# Side-chain substitutions in a minibinder against FabR

A helical phenylalanine stood out in the binding site on FabR, a bacterial HTH-type transcriptional repressor. Both the second and third helices of a 78-residue minibinder leaned against it, within a largely hydrophobic surface bordered by charged residues. All structures and binding outcomes described here were computed, and none was measured experimentally.

Target sequence: MSNNIGIRAKQKEKTRRSLIEAAFSQLSAERSFTSLSLREVAREAGIAPTSFYRHFKDVDELGLTMVDESGLMLRQLMRQARQRIAKGGSVIRTSVATFMEFIGNNPNAFRLLLRERSGTSAEFRAAVAREIQHFIAELADYLEQESSMPRYFTEMQSEAMVTIVFSAGAEALDIDIEKRQKLEERLVLQLRMIAKGAYYWYRRDQETETPLQNNPDTKKKTHLKGDK

Starting binder: SREKKYLERQAEVLKKLAEDIPPSAGHLKEYLSKRLDELKEEIREGKISLEKAQAILVVLLMLIFFAIFVSDAMNGKD

A model of the two together, with the target as the first chain:
């Protein structure tokens, strides 16, 4: 009796997972959470539509469960990547690999945004651009506070990094896994070049600007000694 | 509506993800959390089209990704 109850509970959870997996397989560039079909999800999961209600109150509950599940999977992915970095992994390489895995697991969410084509209004594009520009400003402020580089250089670094990551994300959507791996290596190198380039130009400006400041007291002392 | 309900839940999920932004990037965390609260309110009040809200949510998700890893980059040599 208790053994039969445990078997039924395990089978019920397996069927519930199959419904969730079937629902995720329904999503595409043209198909979102709001267009889920109970009959199509049940058919893909191999169960009768009436058996659906043993697991979810309605398709809305399924959709909200999928949103929650996507969030949990993403948080786990980020925590695992950060644990690898804490154990001595490359930050830039691990971050890029994590980004590419996330894009690969969520292509439909990114396809509309990153490729923005016909059907998107100028007002829509302007709202997206404002959001990105505001974050670039915040990222530049953060980098300025956490580094010795002044705002001009942190702003250029932030803009360049955000721009090439968004561009690489858009490219990743339309290429196969082999080309995606090459794109990863390309993005890693580009991010390293931007970071080193911003620091190089800042250091070069420091070296050309400060020689006179290192001598102001000597010139003042000579001047003062000469006069008084 | 169903789409409105889903977008509000997505904003809640992104706020939980933003909690994982490290304390060293607290300014980015506060900014992103505030933006998500503002967007959720705009969705609830009907002040933003649901298509635009979806696109902004995806942008904010990418920006949370940046915030999570940029702090680690500041401490690393990469």
């Amino acid at each position: 009796m208790s053994n039969n109850i445990g078997i039924r509970a395990k089978q019920k959870e397996k069927t519930r997972r199959s419904l969730i997996e079937a629902a995720f397989s329904q999503l595409s560039a043209e198909r979102s959470f709001t267009s889920l079909s109970l009959r199509e999800v049940a058919r893909e999961a191999g169960i009768a539509p009436t058996s659906f209600y043993r697991h979810f109150k309605d398709v809305d509950e399924l959709g909200l469960t999928m949103v929650d599940e996507s969030g949990l999977m993403l948080r786990q992915l980020m925590r695992q990547a950060r644990q690898r970095i804490a154990k001595g992994g490359s930050v830039i390489r691990t971050s890029v690999a994590t980004f590419m895995e996330f894009i690969g697991n969520n292509p439909n969410a990114f396809r509309l945004l990153l490729r923005e084509r016909s059907g998107t209004s100028a007002e829509f594009r302007a709202a997206v651009a404002r959001e990105i520009q505001h974050f670039i400003a915040e990222l530049a402020d953060y980098l300025e506070q956490e580094s010795s580089m002044p705002r001009y250089f942190t702003e250029m670094q932030s803009e360049a990094m955000v721009t090439i990551v968004f561009s690489a994300g858009a490219e990743a959507l339309d290429i196969d896994i082999e080309k995606r791996q090459k794109l990863e290596e390309r993005l890693v190198l580009q991010l390293r070049m931007i970071a080193k380039g911003a620091y190089y130009w800042y250091r070069r400006d420091q070296e050309t600007e400060t020689p006179l400041q290192n001598n102001p007291d000597t010139k003042k002392k000579t001047h003062l000694k000469g006069d008084k | 509506s169903r789409e409105k309900k889903y977008l509000e839940r997505q904003a809640e999920v992104l706020k939980k993800l933003a909690e994982d932004i490290p304390p060293s990037a607290g300014h980015l965390k506060e900014y992103l959390s505030k933006r998500l609260d503002e967007l959720k309110e705009e969705i609830r009040e009907g002040k933003i089209s649901l298509e635009k809200a979806q696109a902004i949510l995806v942008v904010l998700l990418m920006l949370i990704f940046f915030a999570i890893f940029v702090s680690d980059a500041m401490n690393g040599k990469d």

That phenylalanine was F135. Such labels always denote target residues, while binder residues are given by position. Each step was compared with the parent, the best design up to that point, and substitutions were carried forward only where stated.

## Helix 1 and the surrounding pockets

After R to Y at position 9 and M to Y at position 62, the binder was predicted to hold the target about as tightly as the parent did. Position 9 traded its salt bridge with D68 for a hydrogen bond, while position 62 left F110 and reached G169. These exchanges may have been roughly even.

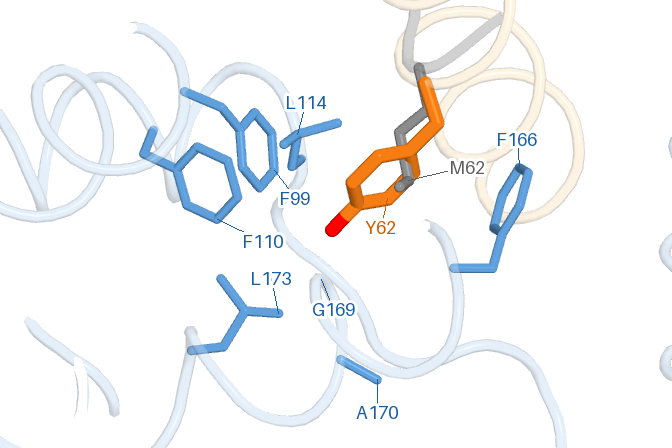
M to Y at position 62, with the old side chain gray, the new one orange, and target residues including F99, F110 and F166 blue. Each close-up shows one of several predicted models, with close polar atoms joined by dashes; only those that persist from model to model count as bonds in the text.

Introduced into the parent, K to R at position 16 and A to F at position 25 produced a predicted loss in binding. Position 16 only grazed the target in either form. The new ring reached L139 as well as Y142, but position 28 lost Y142, suggesting crowding.

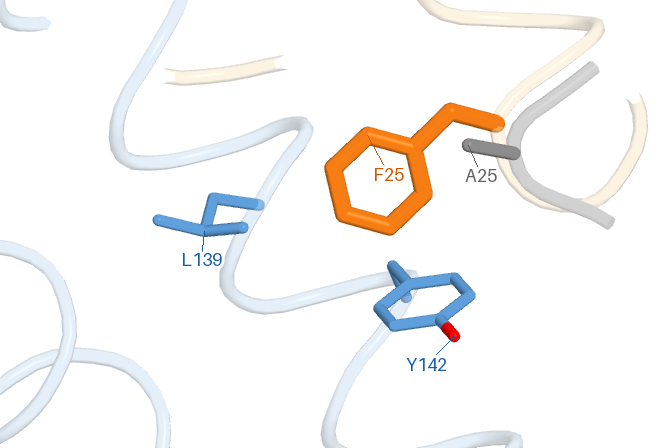
A to F at position 25, beside target L139 and Y142.

Relative to the parent, Y to N at position 6 made an equivalent binder in the prediction. Asparagine kept F33 and T34 but gave up G63, L64 and a hydrogen bond to D60, so those contacts appeared dispensable.

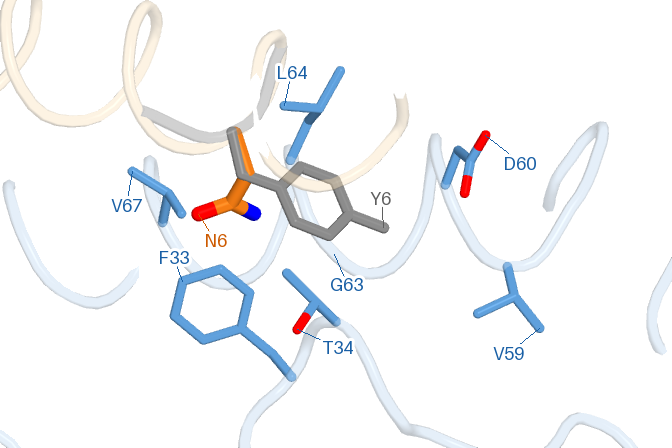
Y to N at position 6, with target F33, T34, D60 and L64.

## The surface around F135

After Y to T at position 31 and I to N at position 56, the modelled hold was looser than the parent's. Threonine retained E138 but no longer reached H134 or F135, while position 56 stayed against E131. Lost aromatic packing was a plausible cause, although the added polarity at position 56 could also have mattered.

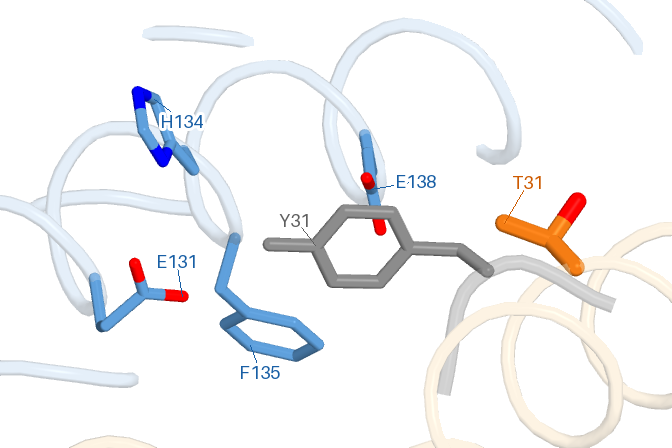
Y to T at position 31, facing target H134, F135 and E138.

Together, H to R at position 27 and L to F at position 32 produced a predicted gain in binding. Arginine replaced a hydrogen bond to Q145 with a salt bridge to D141, and phenylalanine offered F135 an aromatic partner in place of leucine. Either could have helped, and both entered the new parent.

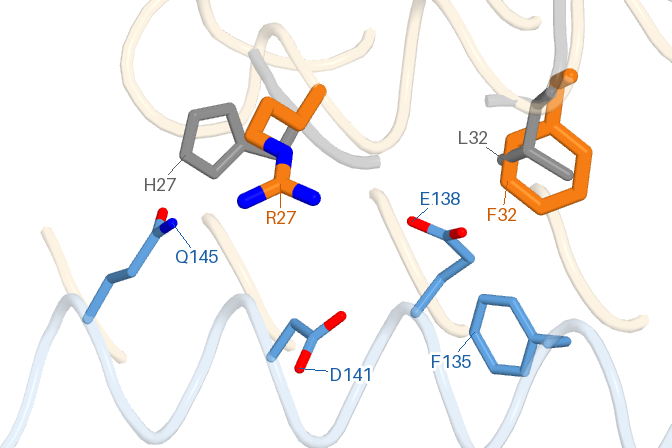
H to R at position 27 and L to F at position 32, with target F135, D141 and Q145.

Relative to this parent, L to W at position 17 and L to Y at position 63 made a far poorer predicted binder. Tryptophan extended beyond L74 to R75 and M78, and tyrosine added I132 and V162 to F135 and F166. Positions 31 and 67, however, lost F135. Excess bulk or a buried hydroxyl may have outweighed the added contacts.

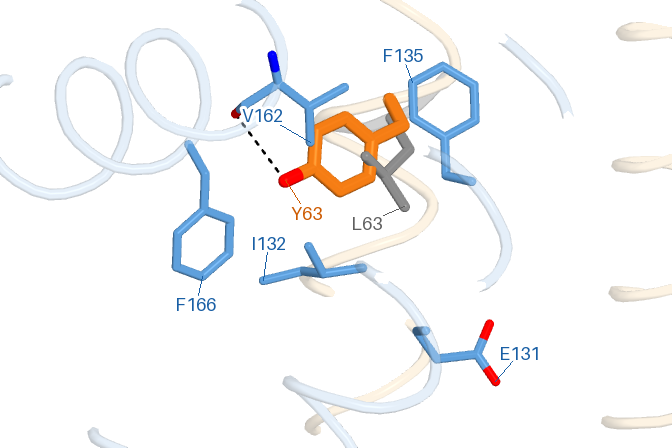
L to Y at position 63, among target I132, F135, V162 and F166.

## Helix 3 and the aromatic core

After M to I at position 62, the binder was predicted to grip more tightly than the parent, and the substitution was kept. Both side chains touched F99, F110 and F166, so the contacts did not explain the gain. The less flexible isoleucine may have suited this aromatic pocket better.

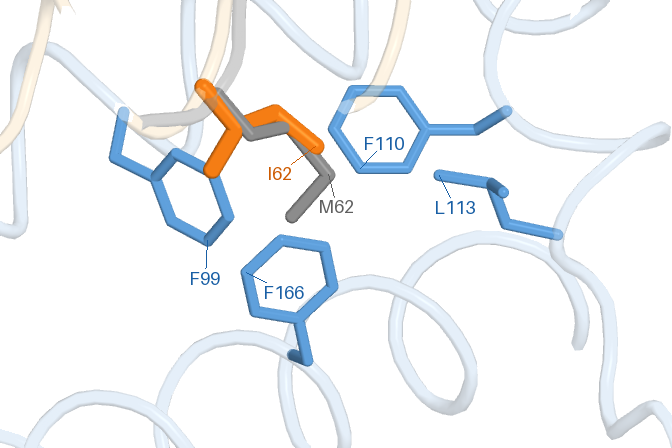
M to I at position 62, with target F99, F110 and F166.

Introducing F to L at position 65 and D to L at position 72 produced a computed gain in binding, and both were carried forward. Position 65 kept M78 while shifting from T98 and F99 to L74 and F102. Position 72 exchanged its salt bridge with R82 for nonpolar contact, and R82 paired with the aspartate at position 20. Either rearrangement could have contributed.

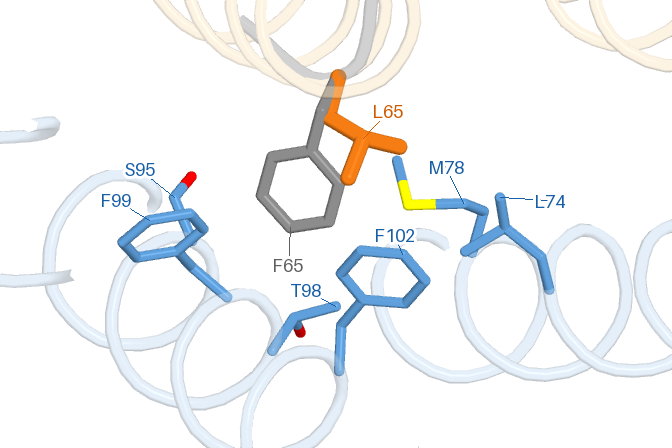
F to L at position 65, among target L74, M78, F99 and F102.

## The ends of the interface and the core between them

Compared with the parent, Y to E at position 6 and F to I at position 66 made a poorer binder in the prediction. Glutamate lost the tyrosine's packing and lay near the similarly charged D68, while position 2 let go of T34. Isoleucine lost L139 and M161. Charge repulsion was a likely contributor, though this step did not isolate it.

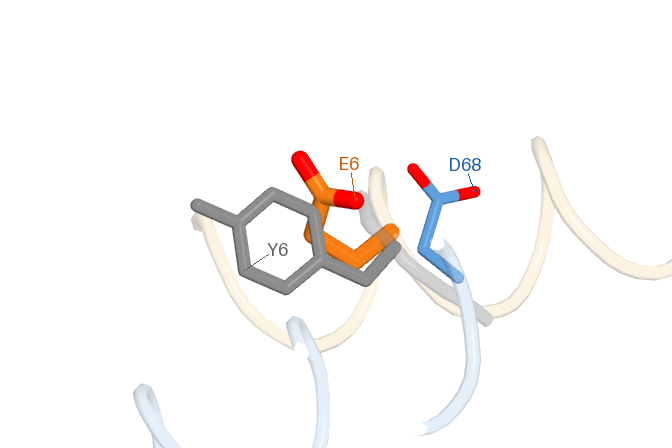
Y to E at position 6 near target D68, with the old binder overlaid on the new pose.

After L to I at position 65 and M to T at position 74, the predicted hold was about as tight as the parent's. Isoleucine kept the leucine's partners. Threonine gave up L143, E146 and S147 but formed a hydrogen bond to Y142, possibly in compensation.

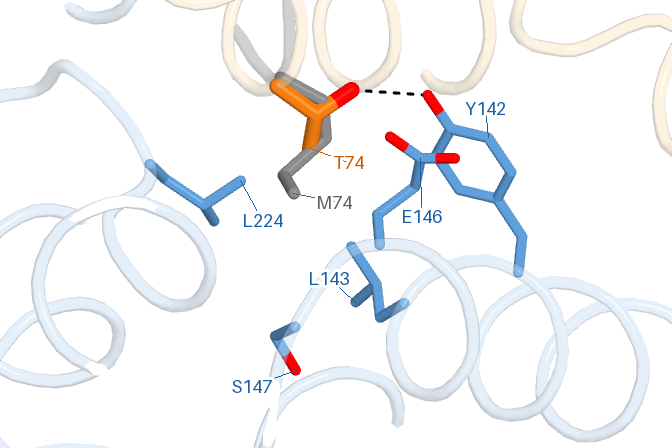
M to T at position 74, with target Y142, L143, E146 and S147.

Placed in the parent, D to H at position 78 produced no net change in predicted binding. Aspartate had hydrogen-bonded to S90 and the V91 backbone, whereas histidine found no lasting partner. These terminal bonds apparently contributed little.

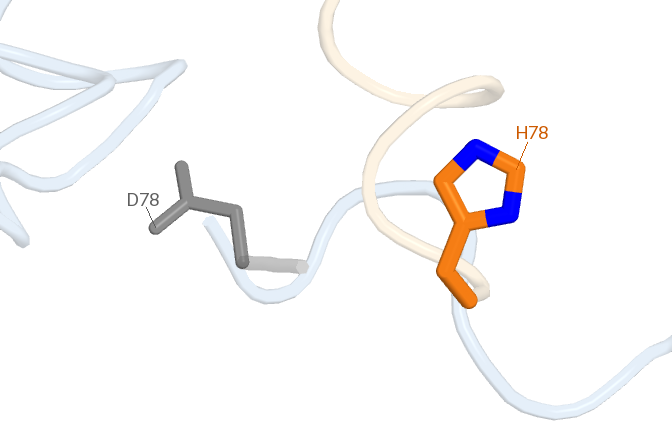
D to H at position 78, with the old binder overlaid on the new pose.

Relative to the parent, Y to K at position 31 and F to W at position 66 made a poorer modelled binder. Lysine formed a salt bridge with E138 but lost H134 and F135. Tryptophan kept V165 but left F135 and its neighbours for S95, F99 and L191. Their joint withdrawal from F135 may have caused the loss.

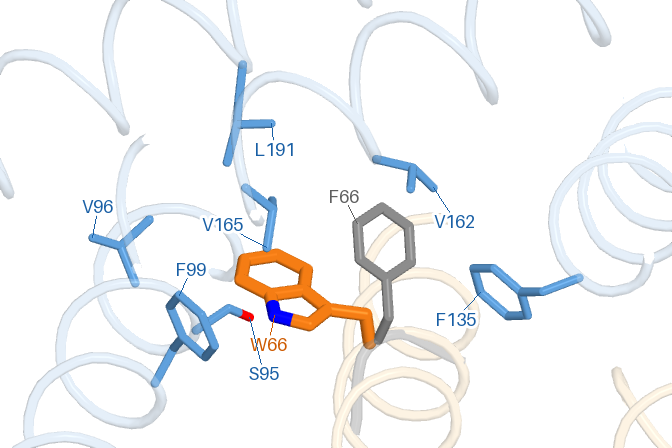
F to W at position 66, among target F99, F135, V165 and L191.

After D to F at position 78, the binder was expected to hold on about as firmly as the parent. The bonds to S90 and V91 disappeared and the ring settled nowhere on the target, again suggesting that the terminus mattered little.

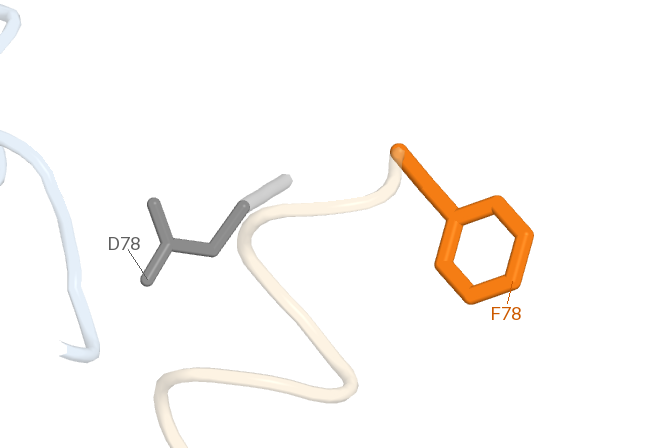
D to F at position 78, with the old binder superimposed on the new pose.

In combination, Y to F at position 6 and F to I at position 66 produced no net change in computed binding. Phenylalanine preserved the packing against F33, T34, G63 and L64, while isoleucine retained F135, V162 and V165. Because isoleucine was tolerated here, its earlier pairing with glutamate probably suffered from the glutamate.

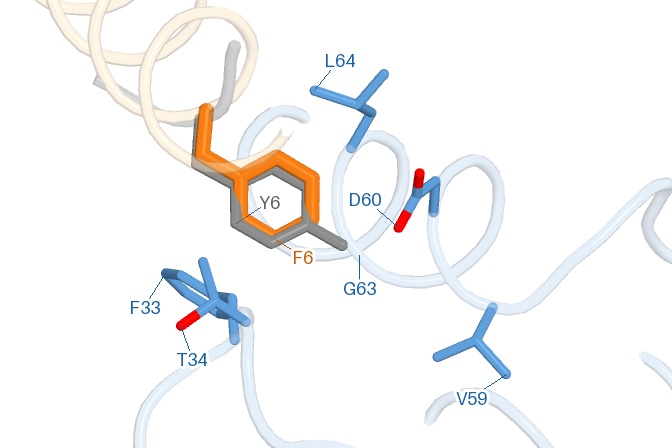
Y to F at position 6, with target F33, T34, G63 and L64.

Against the parent, V to W at position 59 and L to M at position 72 made a far poorer predicted binder. Tryptophan reached past L113 and V128 to I132 and F166, and methionine added I85 to R82. Meanwhile, position 31 lost F135 and position 69 lost A81. The large ring may have overfilled its pocket, although it was not tested alone.

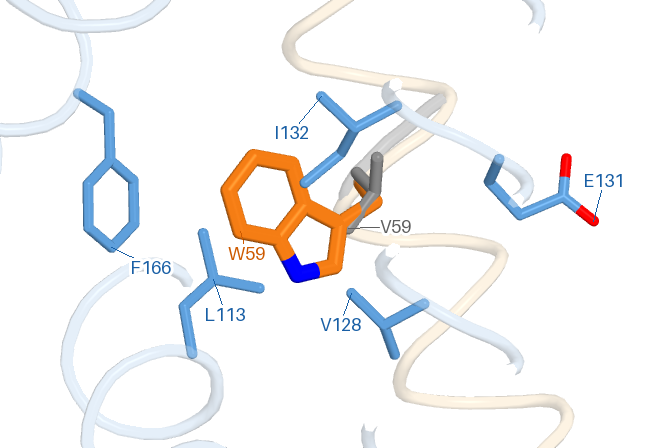
V to W at position 59, among target L113, V128, I132 and F166.

After G to K at position 26 and F to I at position 66, the modelled grip roughly matched the parent's. Position 26 made no stable contact in either form. Isoleucine again shed L139 and M161 but stayed on F135, V162 and V165, which appeared sufficient.

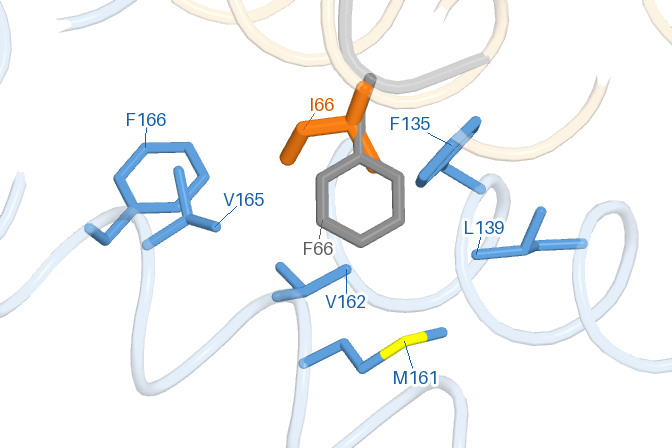
F to I at position 66, with target F135, L139, M161, V162 and V165.

## The rim near F124, Y142 and R82

Introduced into the parent, E to S at position 51 and V to I at position 70 left predicted binding essentially unchanged. Serine only brushed F124, where glutamate had rested. Position 70 kept L139 and exchanged Y142 for M161, plausibly an even hydrophobic trade.

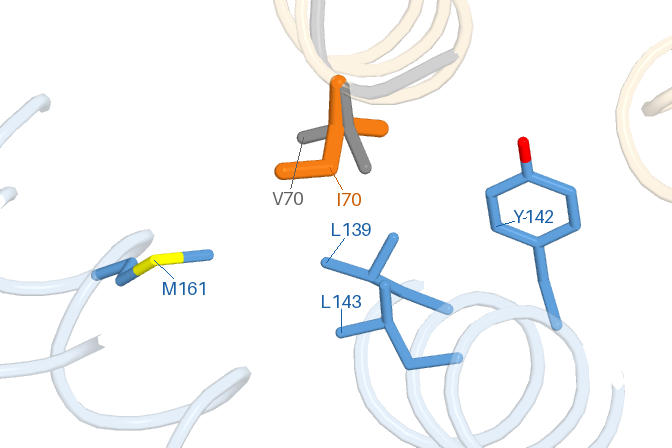
V to I at position 70, beside target L139, Y142 and M161.

Relative to the parent, D to E at position 20 and K to V at position 52 made an equivalent binder in the prediction. Position 20 kept its salt bridge with R82 but lost that with R75. Position 52 gave up A127 and its bridge with E123, and met F124 instead. Those charge pairs seemed replaceable.

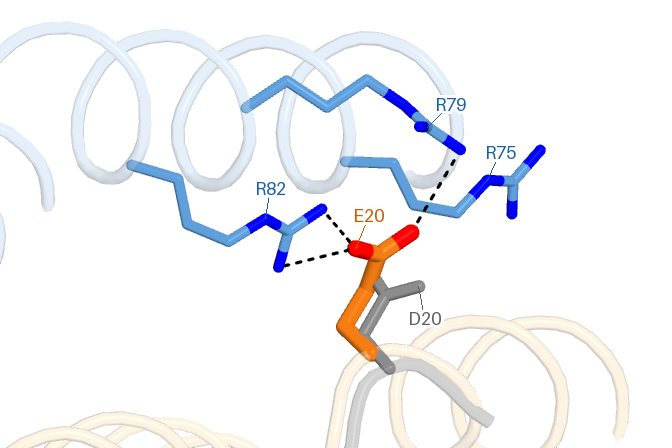
D to E at position 20, with target R75, R79 and R82.

## The interface as a whole

The best design combined H to R at position 27, L to F at position 32, M to I at position 62, F to L at position 65 and D to L at position 72. It was predicted to bind far better than the start, and its interface was modelled with confidence.

Final binder: SREKKYLERQAEVLKKLAEDIPPSAGRLKEYFSKRLDELKEEIREGKISLEKAQAILVVLLILILFAIFVSLAMNGKD

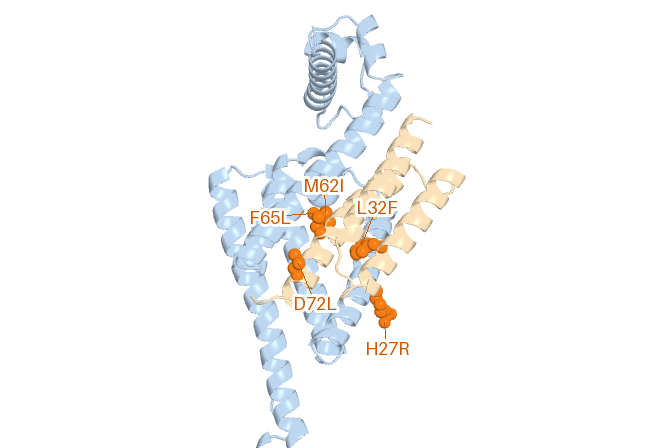
The final complex, with the target pale blue, the binder pale orange, and side chains that differ from the start as orange spheres.

The predictions favored medium-sized hydrophobic side chains along helix 3: V at position 59, I at 62, and L at 63 and 65, facing L113, F102, F110 and F166. Only the gain at position 62 was isolated. Around F135, they favored aromatic rings at positions 31 and 32, with F or I at 66. At the rim, R at position 27 and L at 72 accompanied gains, whereas positions 51, 52, 74 and 78 tolerated change, and position 6 accepted the uncharged Y, F and N.

The predictions disfavored an acid at position 6 near D68, removal of the ring at position 31, and larger aromatics at positions 17, 25, 59, 63 and 66, although all of that evidence came from paired substitutions. Overall, they favored a close hydrophobic fit that kept F135 covered over bulkier side chains that merely reached more of the target.